# Designing a Minibinder Against a Rieske 2Fe-2S Domain-Containing Protein

The target is a Rieske 2Fe-2S domain-containing protein from Alphaproteobacteria.

Target sequence: MMIELCPSAEIAEGEIKRVDVEGLPAVAIARHEGALYVFPDRCPHADESLAEGWLEDGRVICGVHFAEFDLDTGEVHNPPVGCPNLSFFKCEDRDGTVFALLTGDNANV

Starting binder sequence: GKERQLRELDEEQQRADAELEKVQIPLWVRWKAAKGDKKERDEARRAIKPHSDRVARVRQSFAARRAAILAQ

The structures and binding outcomes described here all come from computation; none has been measured in the laboratory.

## A33K

The first variant carries one mutation, A33K, in helix 1 of the binder. Predicted binding is weaker than for the starting design, which therefore remains the current lead. In that design, A33 is a small side chain resting against the target's W54. K33 has no lasting contact with the target, and the modelled binder settles into a shifted pose. Binder residues Q24 and W28 pick up new neighbors there (F66 for Q24, E52 and G63 for W28), while K35 gives up its hydrogen bonds to the backbone of I16 and A51. A likely reason is that a long, charged lysine does not fit where a small, nonpolar alanine sat against an aromatic ring.

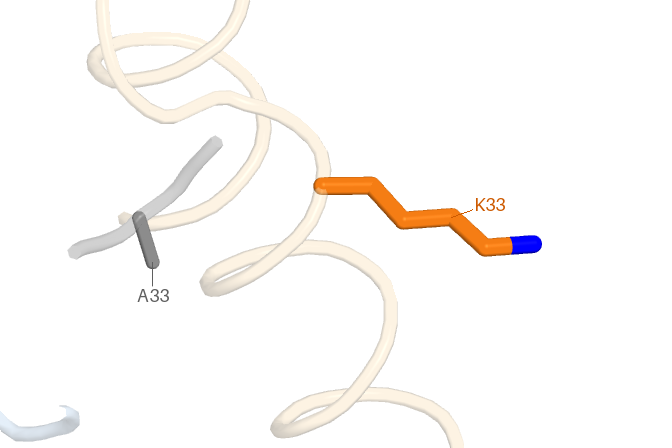
Close-up of A33K, with the old side chain in gray, the new one in orange and the old binder laid onto the new pose; no target residue is close enough to be drawn. Here and below, any dashes link polar atoms that lie close in one sampled model; the discussion ignores those that don't recur across predictions.

## R30E

This variant tests R30E, also in helix 1, on the starting design. The mutation is predicted to destabilize the complex, so the lead does not change. R30 makes only marginal contact with the target's G63 and V64, and E30 makes no lasting contact at all. The pose shifts again: binder Q24 gains a hydrogen bond to the backbone of V64 and a contact with F66, and W28 reaches G63. Against that, E21 leaves H65, A33 leaves W54, and K35 loses its hydrogen bond to I16. The charge at position 30 is reversed, but with so little contact there to begin with, the local picture does not explain the result.

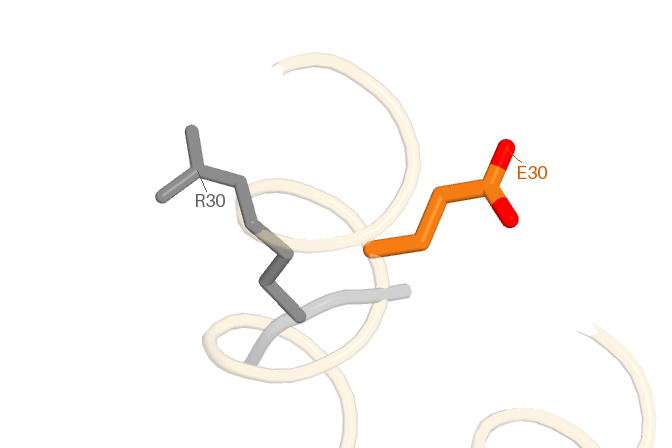
Close-up of R30E, with the old binder laid onto the new pose; no target residue is close enough to be drawn.

## Q14E

Here Q14, near the start of the binder's helix 1, becomes glutamate. Q14E is predicted to be harmless: the variant comes out level with the current lead, which is kept. Q14 sits against the target's V81, and E14 does the same. The two side chains are nearly equal in size, and the contact is with a nonpolar residue, so the added negative charge probably has little to act on here.

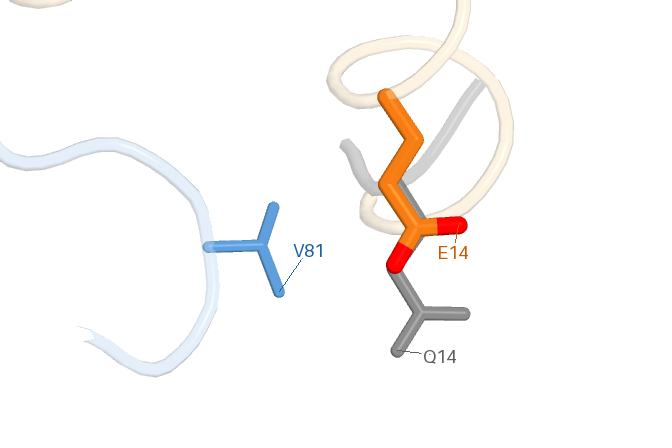
Close-up of Q14E beside the target's V81.

## E21S

E21S shortens a side chain in the middle of helix 1. It too is predicted to be harmless, and the starting design stays in the lead. E21 touches the target's H65 and hydrogen-bonds to it. S21 is much shorter and keeps only a trace of that contact. Losing a hydrogen bond at no predicted cost suggests that, in this version of the binder, the E21–H65 pair contributes little.

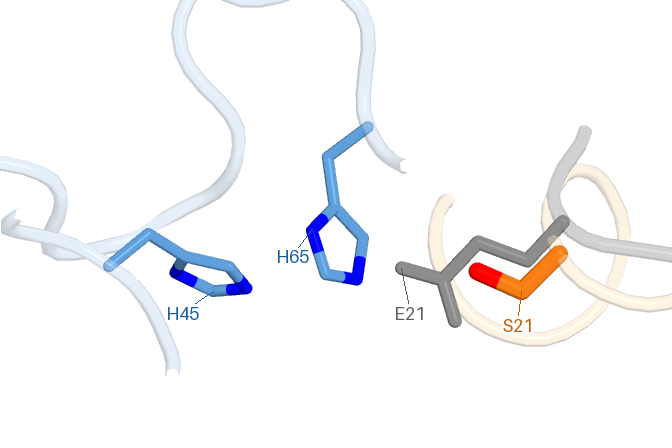
Close-up of E21S, with the target's H45 and H65.

## R30Y and R45Y

This variant makes two mutations together: R30Y in helix 1 and R45Y in helix 2. Predicted binding is much weaker, and the lead is unchanged. R30 has only its marginal contact with G63 and V64. R45 does more, lying against the target's W54 and hydrogen-bonding to the backbone of L55. The model does not settle on a reliable placement for the variant, so there are no new contacts to read. Both mutations replace a positive charge with an aromatic ring, which may cost more at R45, where the arginine is busier. With the two made together, though, the loss cannot be assigned to either one.

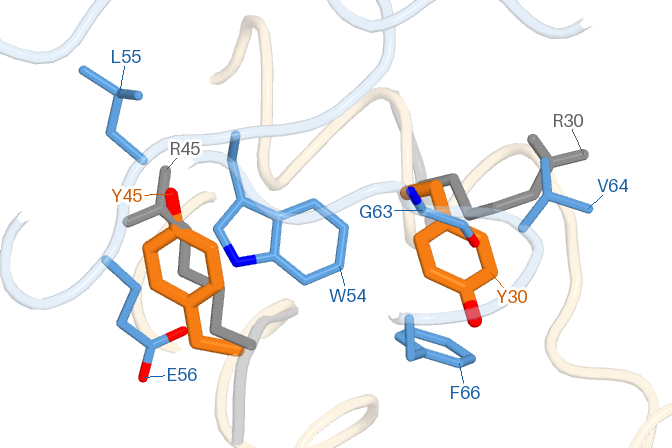
Close-up of R30Y and R45Y, with the variant laid onto the earlier design's pose, near the target's W54, L55, E56, G63, V64 and F66.

## W28F

W28F exchanges one aromatic side chain for a smaller one in helix 1. Predicted binding is stronger, and the variant becomes the current lead. In the starting design, W28 has no lasting contact with the target. F28 settles among E52, G63 and V64. Nearby, Q24 now hydrogen-bonds to the backbone of V64 and touches F66, and W31 hydrogen-bonds to the backbone of E52. There is a price: E21 loses H65 and A33 loses W54. The smaller ring probably fits this patch better than the bulkier indole.

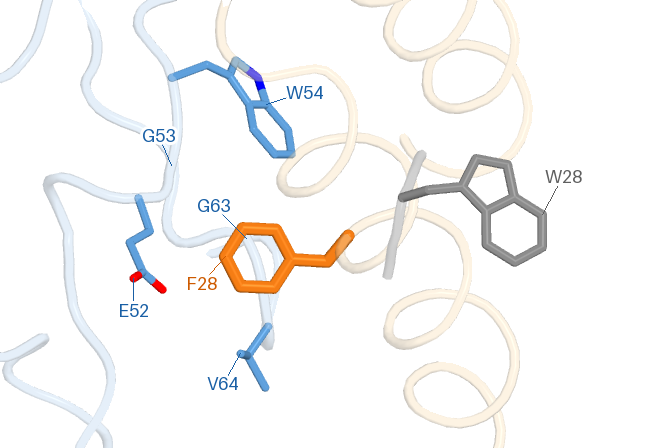
Close-up of W28F, with the old binder laid onto the new pose, near the target's E52, G53, W54, G63 and V64.

## F28N and R59I

Built on the new lead, this variant pairs F28N in helix 1 with R59I in helix 2. The pair is predicted to be very harmful, and the lead keeps F28 and R59. F28 has just gained its contacts with E52, G63 and V64. R59 hydrogen-bonds to the backbone of H65 and N78 and lies against N78, P79 and P80. No trustworthy pose emerges for the variant. One mutation removes an aromatic ring and the other a polar, charged side chain, so either could plausibly hurt; the test does not separate them.

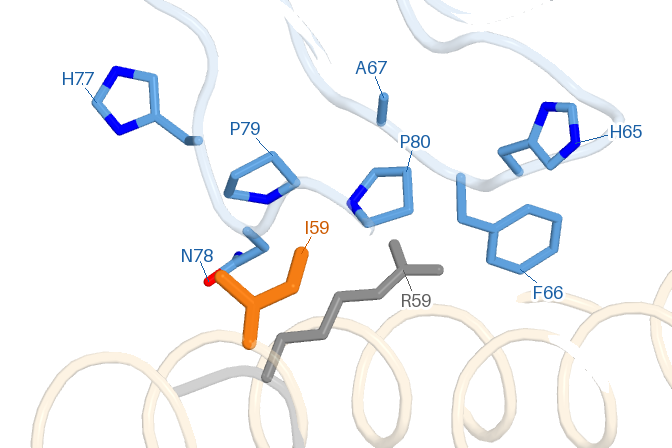
Close-up of R59I, with the variant laid onto the earlier design's pose, near the target's H65, F66, A67, H77, N78, P79 and P80.

## Q24R

Q24R puts a longer, positively charged side chain in the middle of helix 1. The mutation is predicted to destabilize the complex severely, and the lead stands. Q24 hydrogen-bonds to the backbone of V64 and touches F66, so it is engaged on both counts. For R24 the model gives no dependable placement, which leaves its contacts unknown. Arginine's extra bulk and charge may be poorly accommodated where a neutral glutamine already fits.

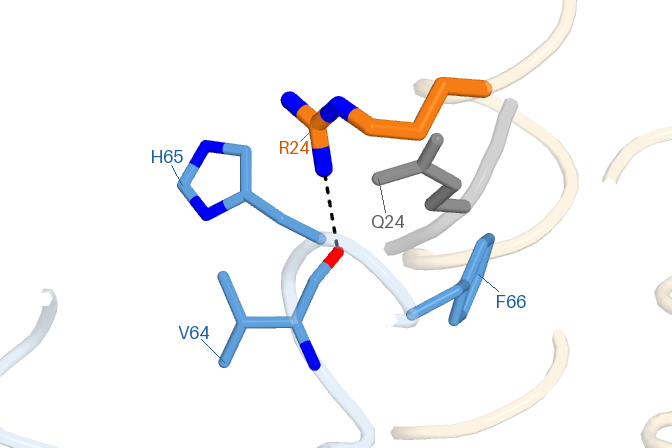
Close-up of Q24R, near the target's V64, H65 and F66.

## Q24N and H51Q

This variant returns to position 24 with Q24N and adds H51Q in helix 2. Predicted binding is stronger, and both mutations pass into the current lead. The contact list does not say why. N24 keeps the hydrogen bond to the backbone of V64 and the contact with F66, and Q51 touches F66 just as H51 did. Both new side chains are neutral and polar, so the chemistry at each position changes only modestly. Since they were made together, the gain belongs to the pair.

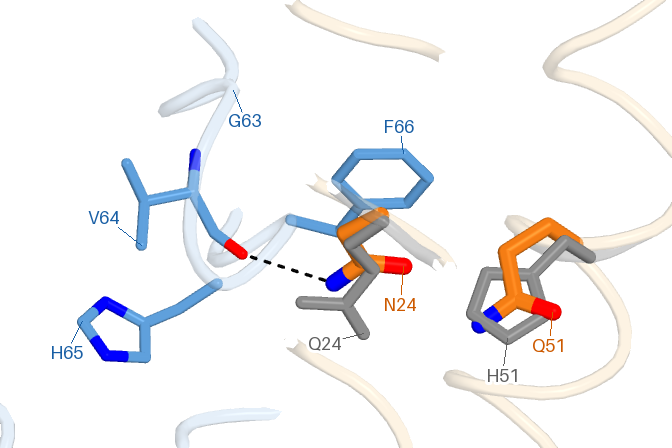
Close-up of Q24N and H51Q, near the target's G63, V64, H65 and F66.

## R59Q

R59Q replaces the helix 2 arginine with a shorter, neutral side chain. It is predicted to stabilize the complex, and the variant takes over as the current lead. R59 hydrogen-bonds to the backbone of H65 and N78 and lies against N78, P79 and P80. Q59 gives up those hydrogen bonds and the contact with P80 but stays against N78 and P79. Elsewhere, E21 now touches H65 and I25 touches V64. Perhaps the shorter, uncharged glutamine simply sits more easily beside these loop residues; on the contacts at position 59 alone, a gain would not be obvious.

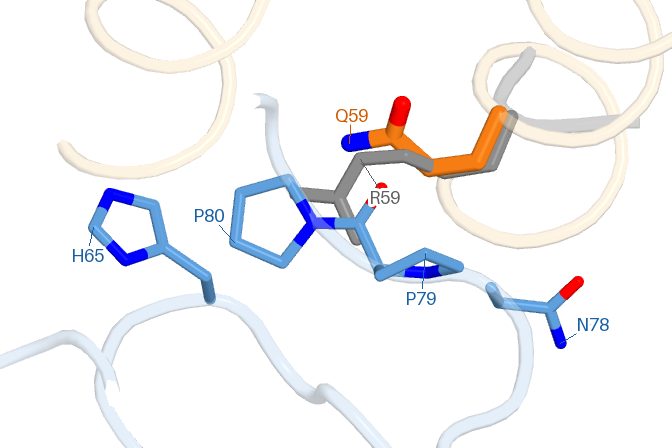
Close-up of R59Q, near the target's H65, N78, P79 and P80.

## D17A

D17A strips a helix 1 side chain back to a methyl group. The effect is predicted to be very harmful, so D17 stays in the lead. D17 rests on the target's P80 and hydrogen-bonds to the backbone of V81; A17 has no lasting contact. The whole pose shifts as well. N24 loses both V64 and F66, and E21 loses V64, while A33 reaches W54, A34 reaches G53 and K35 hydrogen-bonds to the backbone of I16. Alanine cannot make the side-chain hydrogen bond that aspartate makes, which probably accounts for part of the loss.

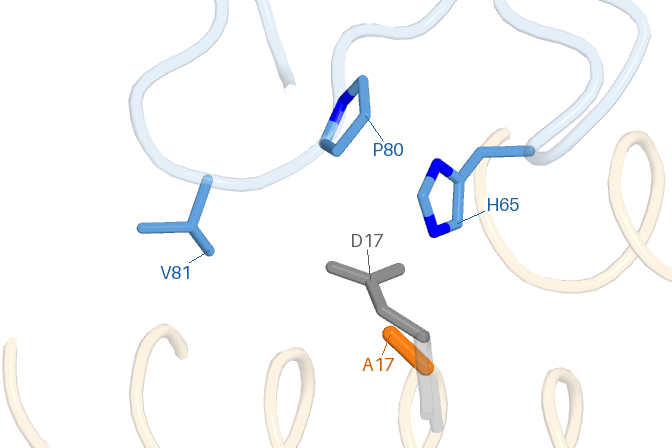
Close-up of D17A, near the target's H65, P80 and V81.

## K32E

K32E reverses a charge in helix 1. Predicted binding is much weaker, and the lead keeps its lysine. K32 lies against the target's E52, an oppositely charged partner. E32 instead places a negative charge close to two others, E48 and E52. The hydrogen bond between the binder's E21 and the target's H65 also disappears. Repulsion between like charges is the likeliest reason for the drop.

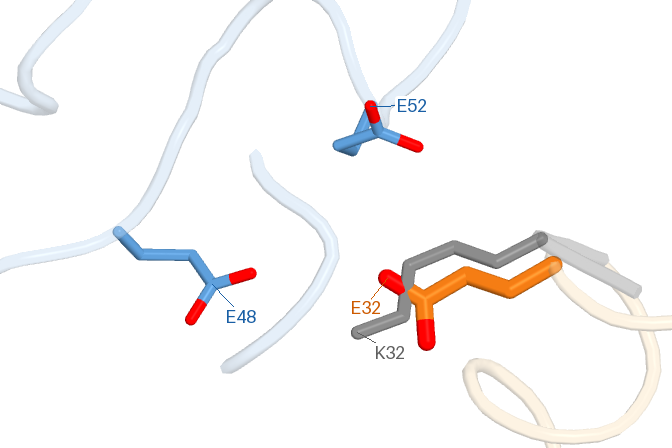
Close-up of K32E, near the target's E48 and E52.

## A56V

A56V enlarges a small side chain in helix 2. The variant is predicted to destabilize the complex, and the lead is unchanged. A56 only grazes the target's N78, whereas V56 sits firmly against it. That added contact comes with a loss, because the binder's Q60 no longer hydrogen-bonds to N78. Valine's greater bulk may interfere with the polar contact next to it, trading a hydrogen bond for a nonpolar touch on a polar residue.

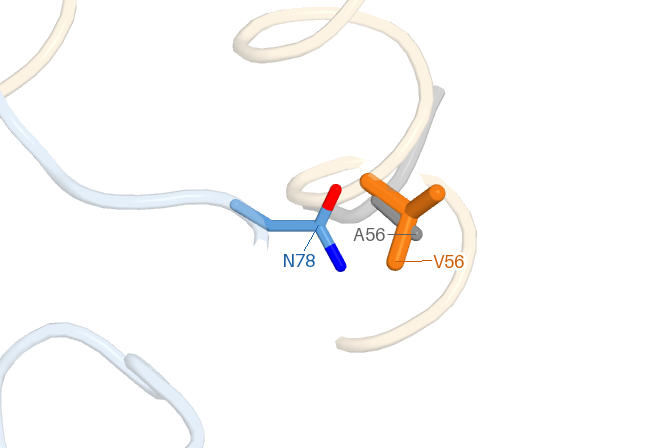
Close-up of A56V beside the target's N78.

## R45K

R45K keeps the positive charge at this helix 2 position and changes the group that carries it. Predicted binding is about the same, and the lead stays as it is. In the current lead, R45 lies against W54 and forms a salt bridge with the target's E56. K45 does both as well. Charge seems to be the feature that matters here, since either basic side chain can pair with the glutamate.

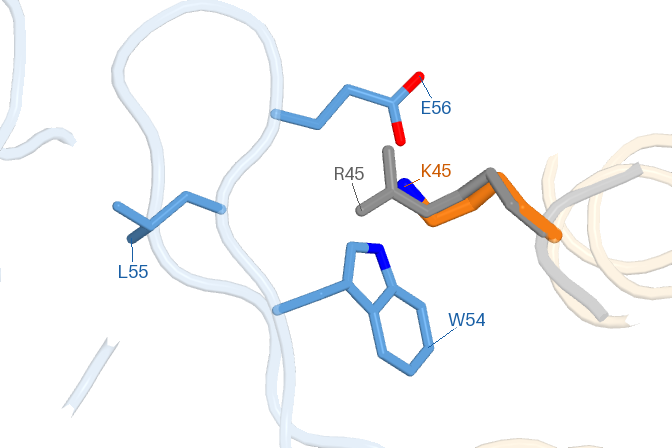
Close-up of R45K, near the target's W54, L55 and E56.

## W31I

W31I swaps a large aromatic side chain in helix 1 for a smaller aliphatic one. It is predicted to be very harmful, and W31 remains in the lead. W31 hydrogen-bonds to the backbone of E52 and G53 and lies against G53 and W54. I31 holds no steady contact with the target. The pose shifts: A33 moves onto W54, while N24 loses V64 and F66 and E21 loses V64. Isoleucine has neither the aromatic surface nor a side chain able to hydrogen-bond, so it probably cannot replace what tryptophan does here.

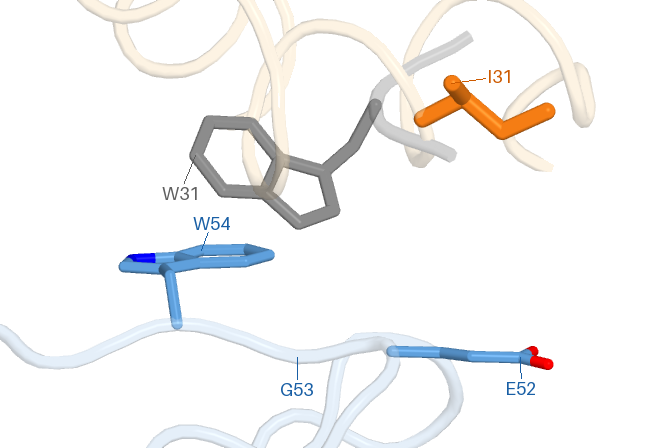
Close-up of W31I, near the target's E52, G53 and W54.

## I25L

I25L trades one aliphatic side chain for another of the same size in helix 1. The mutation is predicted to be harmless, and the lead is retained. I25 touches the target's V64, and L25 makes no lasting contact. As the predicted binding holds steady without it, the I25–V64 contact is probably a minor one.

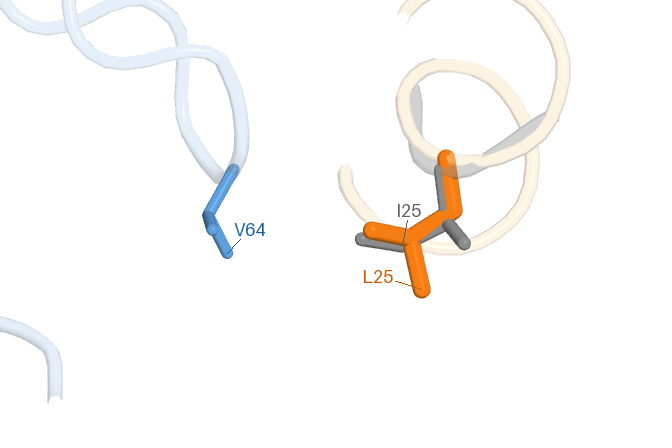
Close-up of I25L beside the target's V64.

## E21L and A56N

This variant combines E21L in helix 1 with A56N in helix 2. Predicted binding is much weaker, and neither mutation is kept. In the current lead, E21 touches V64 and H65 and hydrogen-bonds to H65. L21 keeps both touches but cannot make the hydrogen bond. N56 gains a hydrogen bond to the target's E68. Around them, L27 reaches F66, Q59 reaches P80 and Q60 lies against N78, but Q60's hydrogen bond to N78 is gone, as are the contacts of D10 with V81 and I25 with V64. Losing polar character at position 21 may contribute, though the pair leaves the shares unknown.

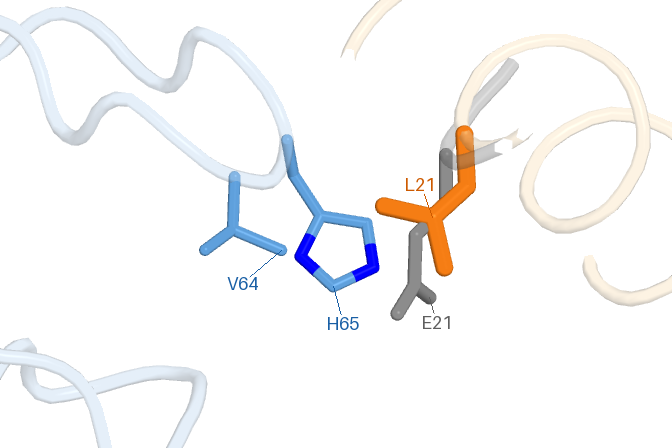
Close-up of E21L, near the target's V64 and H65.

## E21G and I25L

Position 21 changes again, now to glycine, together with I25L. The pair is predicted to be very harmful, and the lead holds. G21 has no lasting contact, so the touches on V64 and H65 and the hydrogen bond to H65 all go. L25 moves from V64 to F66. Because I25L alone is predicted to be harmless in this same lead, suspicion falls on E21G, or on the two acting together. Glycine has no side chain to offer the target, and it also tends to loosen a helix.

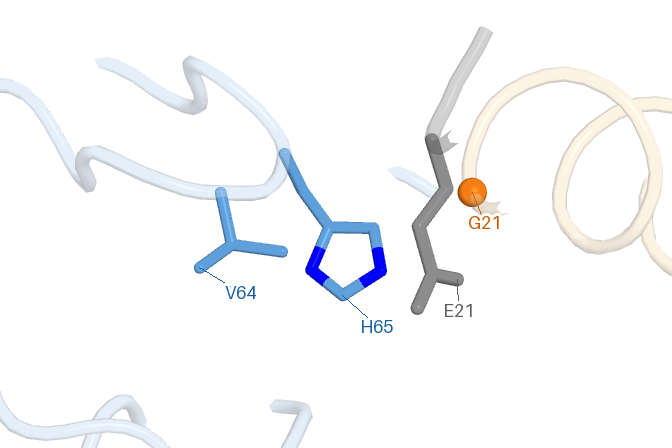
Close-up of E21G, near the target's V64 and H65.

## V55I

V55I makes a helix 2 side chain slightly larger. Predicted binding is much weaker, and V55 stays. Both V55 and I55 touch the target's F66, so the direct contact survives. The pose, however, shifts: N24 loses V64 and F66, and E21 loses V64, while I25 gains F66, A33 gains W54 and K35 hydrogen-bonds to the backbone of A51. The extra carbon may be enough to crowd the contact with F66 and push the binder aside.

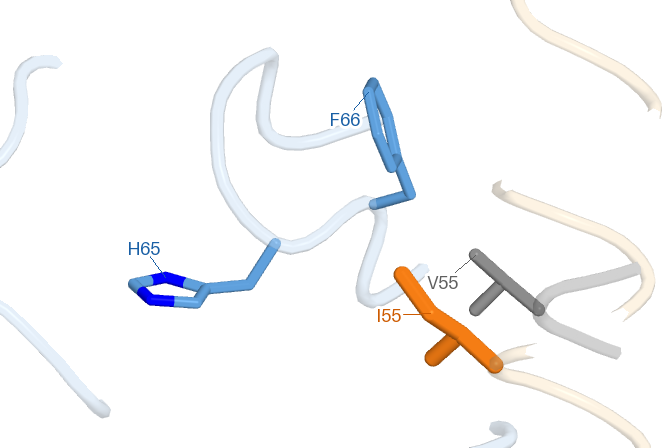
Close-up of V55I, near the target's H65 and F66.

## The final design

The overall best is the lead that emerged with R59Q. It differs from the starting design by W28F, Q24N, H51Q and R59Q, and its predicted binding is much stronger than the starting design's.

Final binder sequence: GKERQLRELDEEQQRADAELEKVNIPLFVRWKAAKGDKKERDEARRAIKPQSDRVARVQQSFAARRAAILAQ

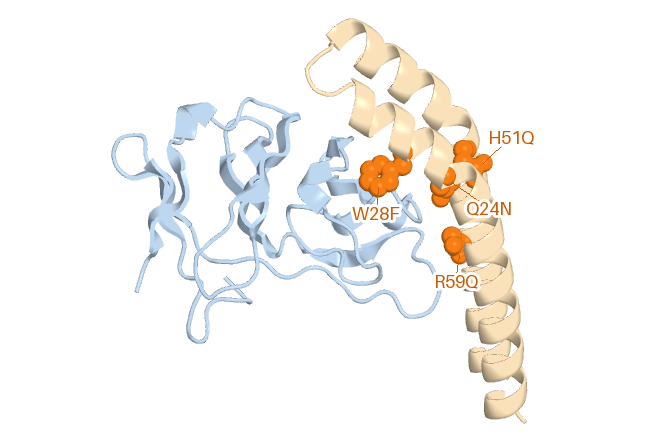
The whole final complex, with the target in pale blue, the binder in pale orange and the side chains that differ from the start as orange spheres.

## What this target wants from a binder

The predictions favor a helix 1 that presents aromatic side chains to the stretch around E52, G53 and W54 and to nearby G63 and V64. Position 31 wants tryptophan, which combines ring contact with hydrogen bonds to the target's backbone; isoleucine fails there in the model. Position 28 favors phenylalanine over tryptophan. Asparagine there was tried only alongside R59I, so its own effect is unknown.

Charge matters near the target's acidic residues. Position 32 favors lysine beside E48 and E52, and glutamate is predicted to be costly. Position 45 accepts arginine or lysine, either of which can pair with E56. Tyrosine at 45 is doubtful, having been tested only with R30Y. R30E is also predicted to weaken binding, for reasons the contacts leave open.

Small polar side chains suit several other places. Position 17 favors aspartate, which reaches the backbone of V81. Position 24 favors a neutral amide beside V64 and F66, and arginine there should be avoided. Asparagine at 24 and glutamine at 51 proved favorable as a pair, so their separate worth is unsettled. Position 59 favors glutamine over arginine near N78 and P79.

Position 21 depends on its setting. Serine is predicted to be harmless in the starting design, whereas leucine and glycine appear in much weaker variants of the later lead, each with a second mutation. Keeping glutamate is the cautious choice.

Finally, the predictions warn against added bulk where helix 2 meets F66 and N78: valine is preferred to isoleucine at 55, and alanine to valine at 56. Lysine in place of alanine at 33 is also unfavorable. Positions 14 and 25 are more forgiving, tolerating Q14E and I25L with no predicted change.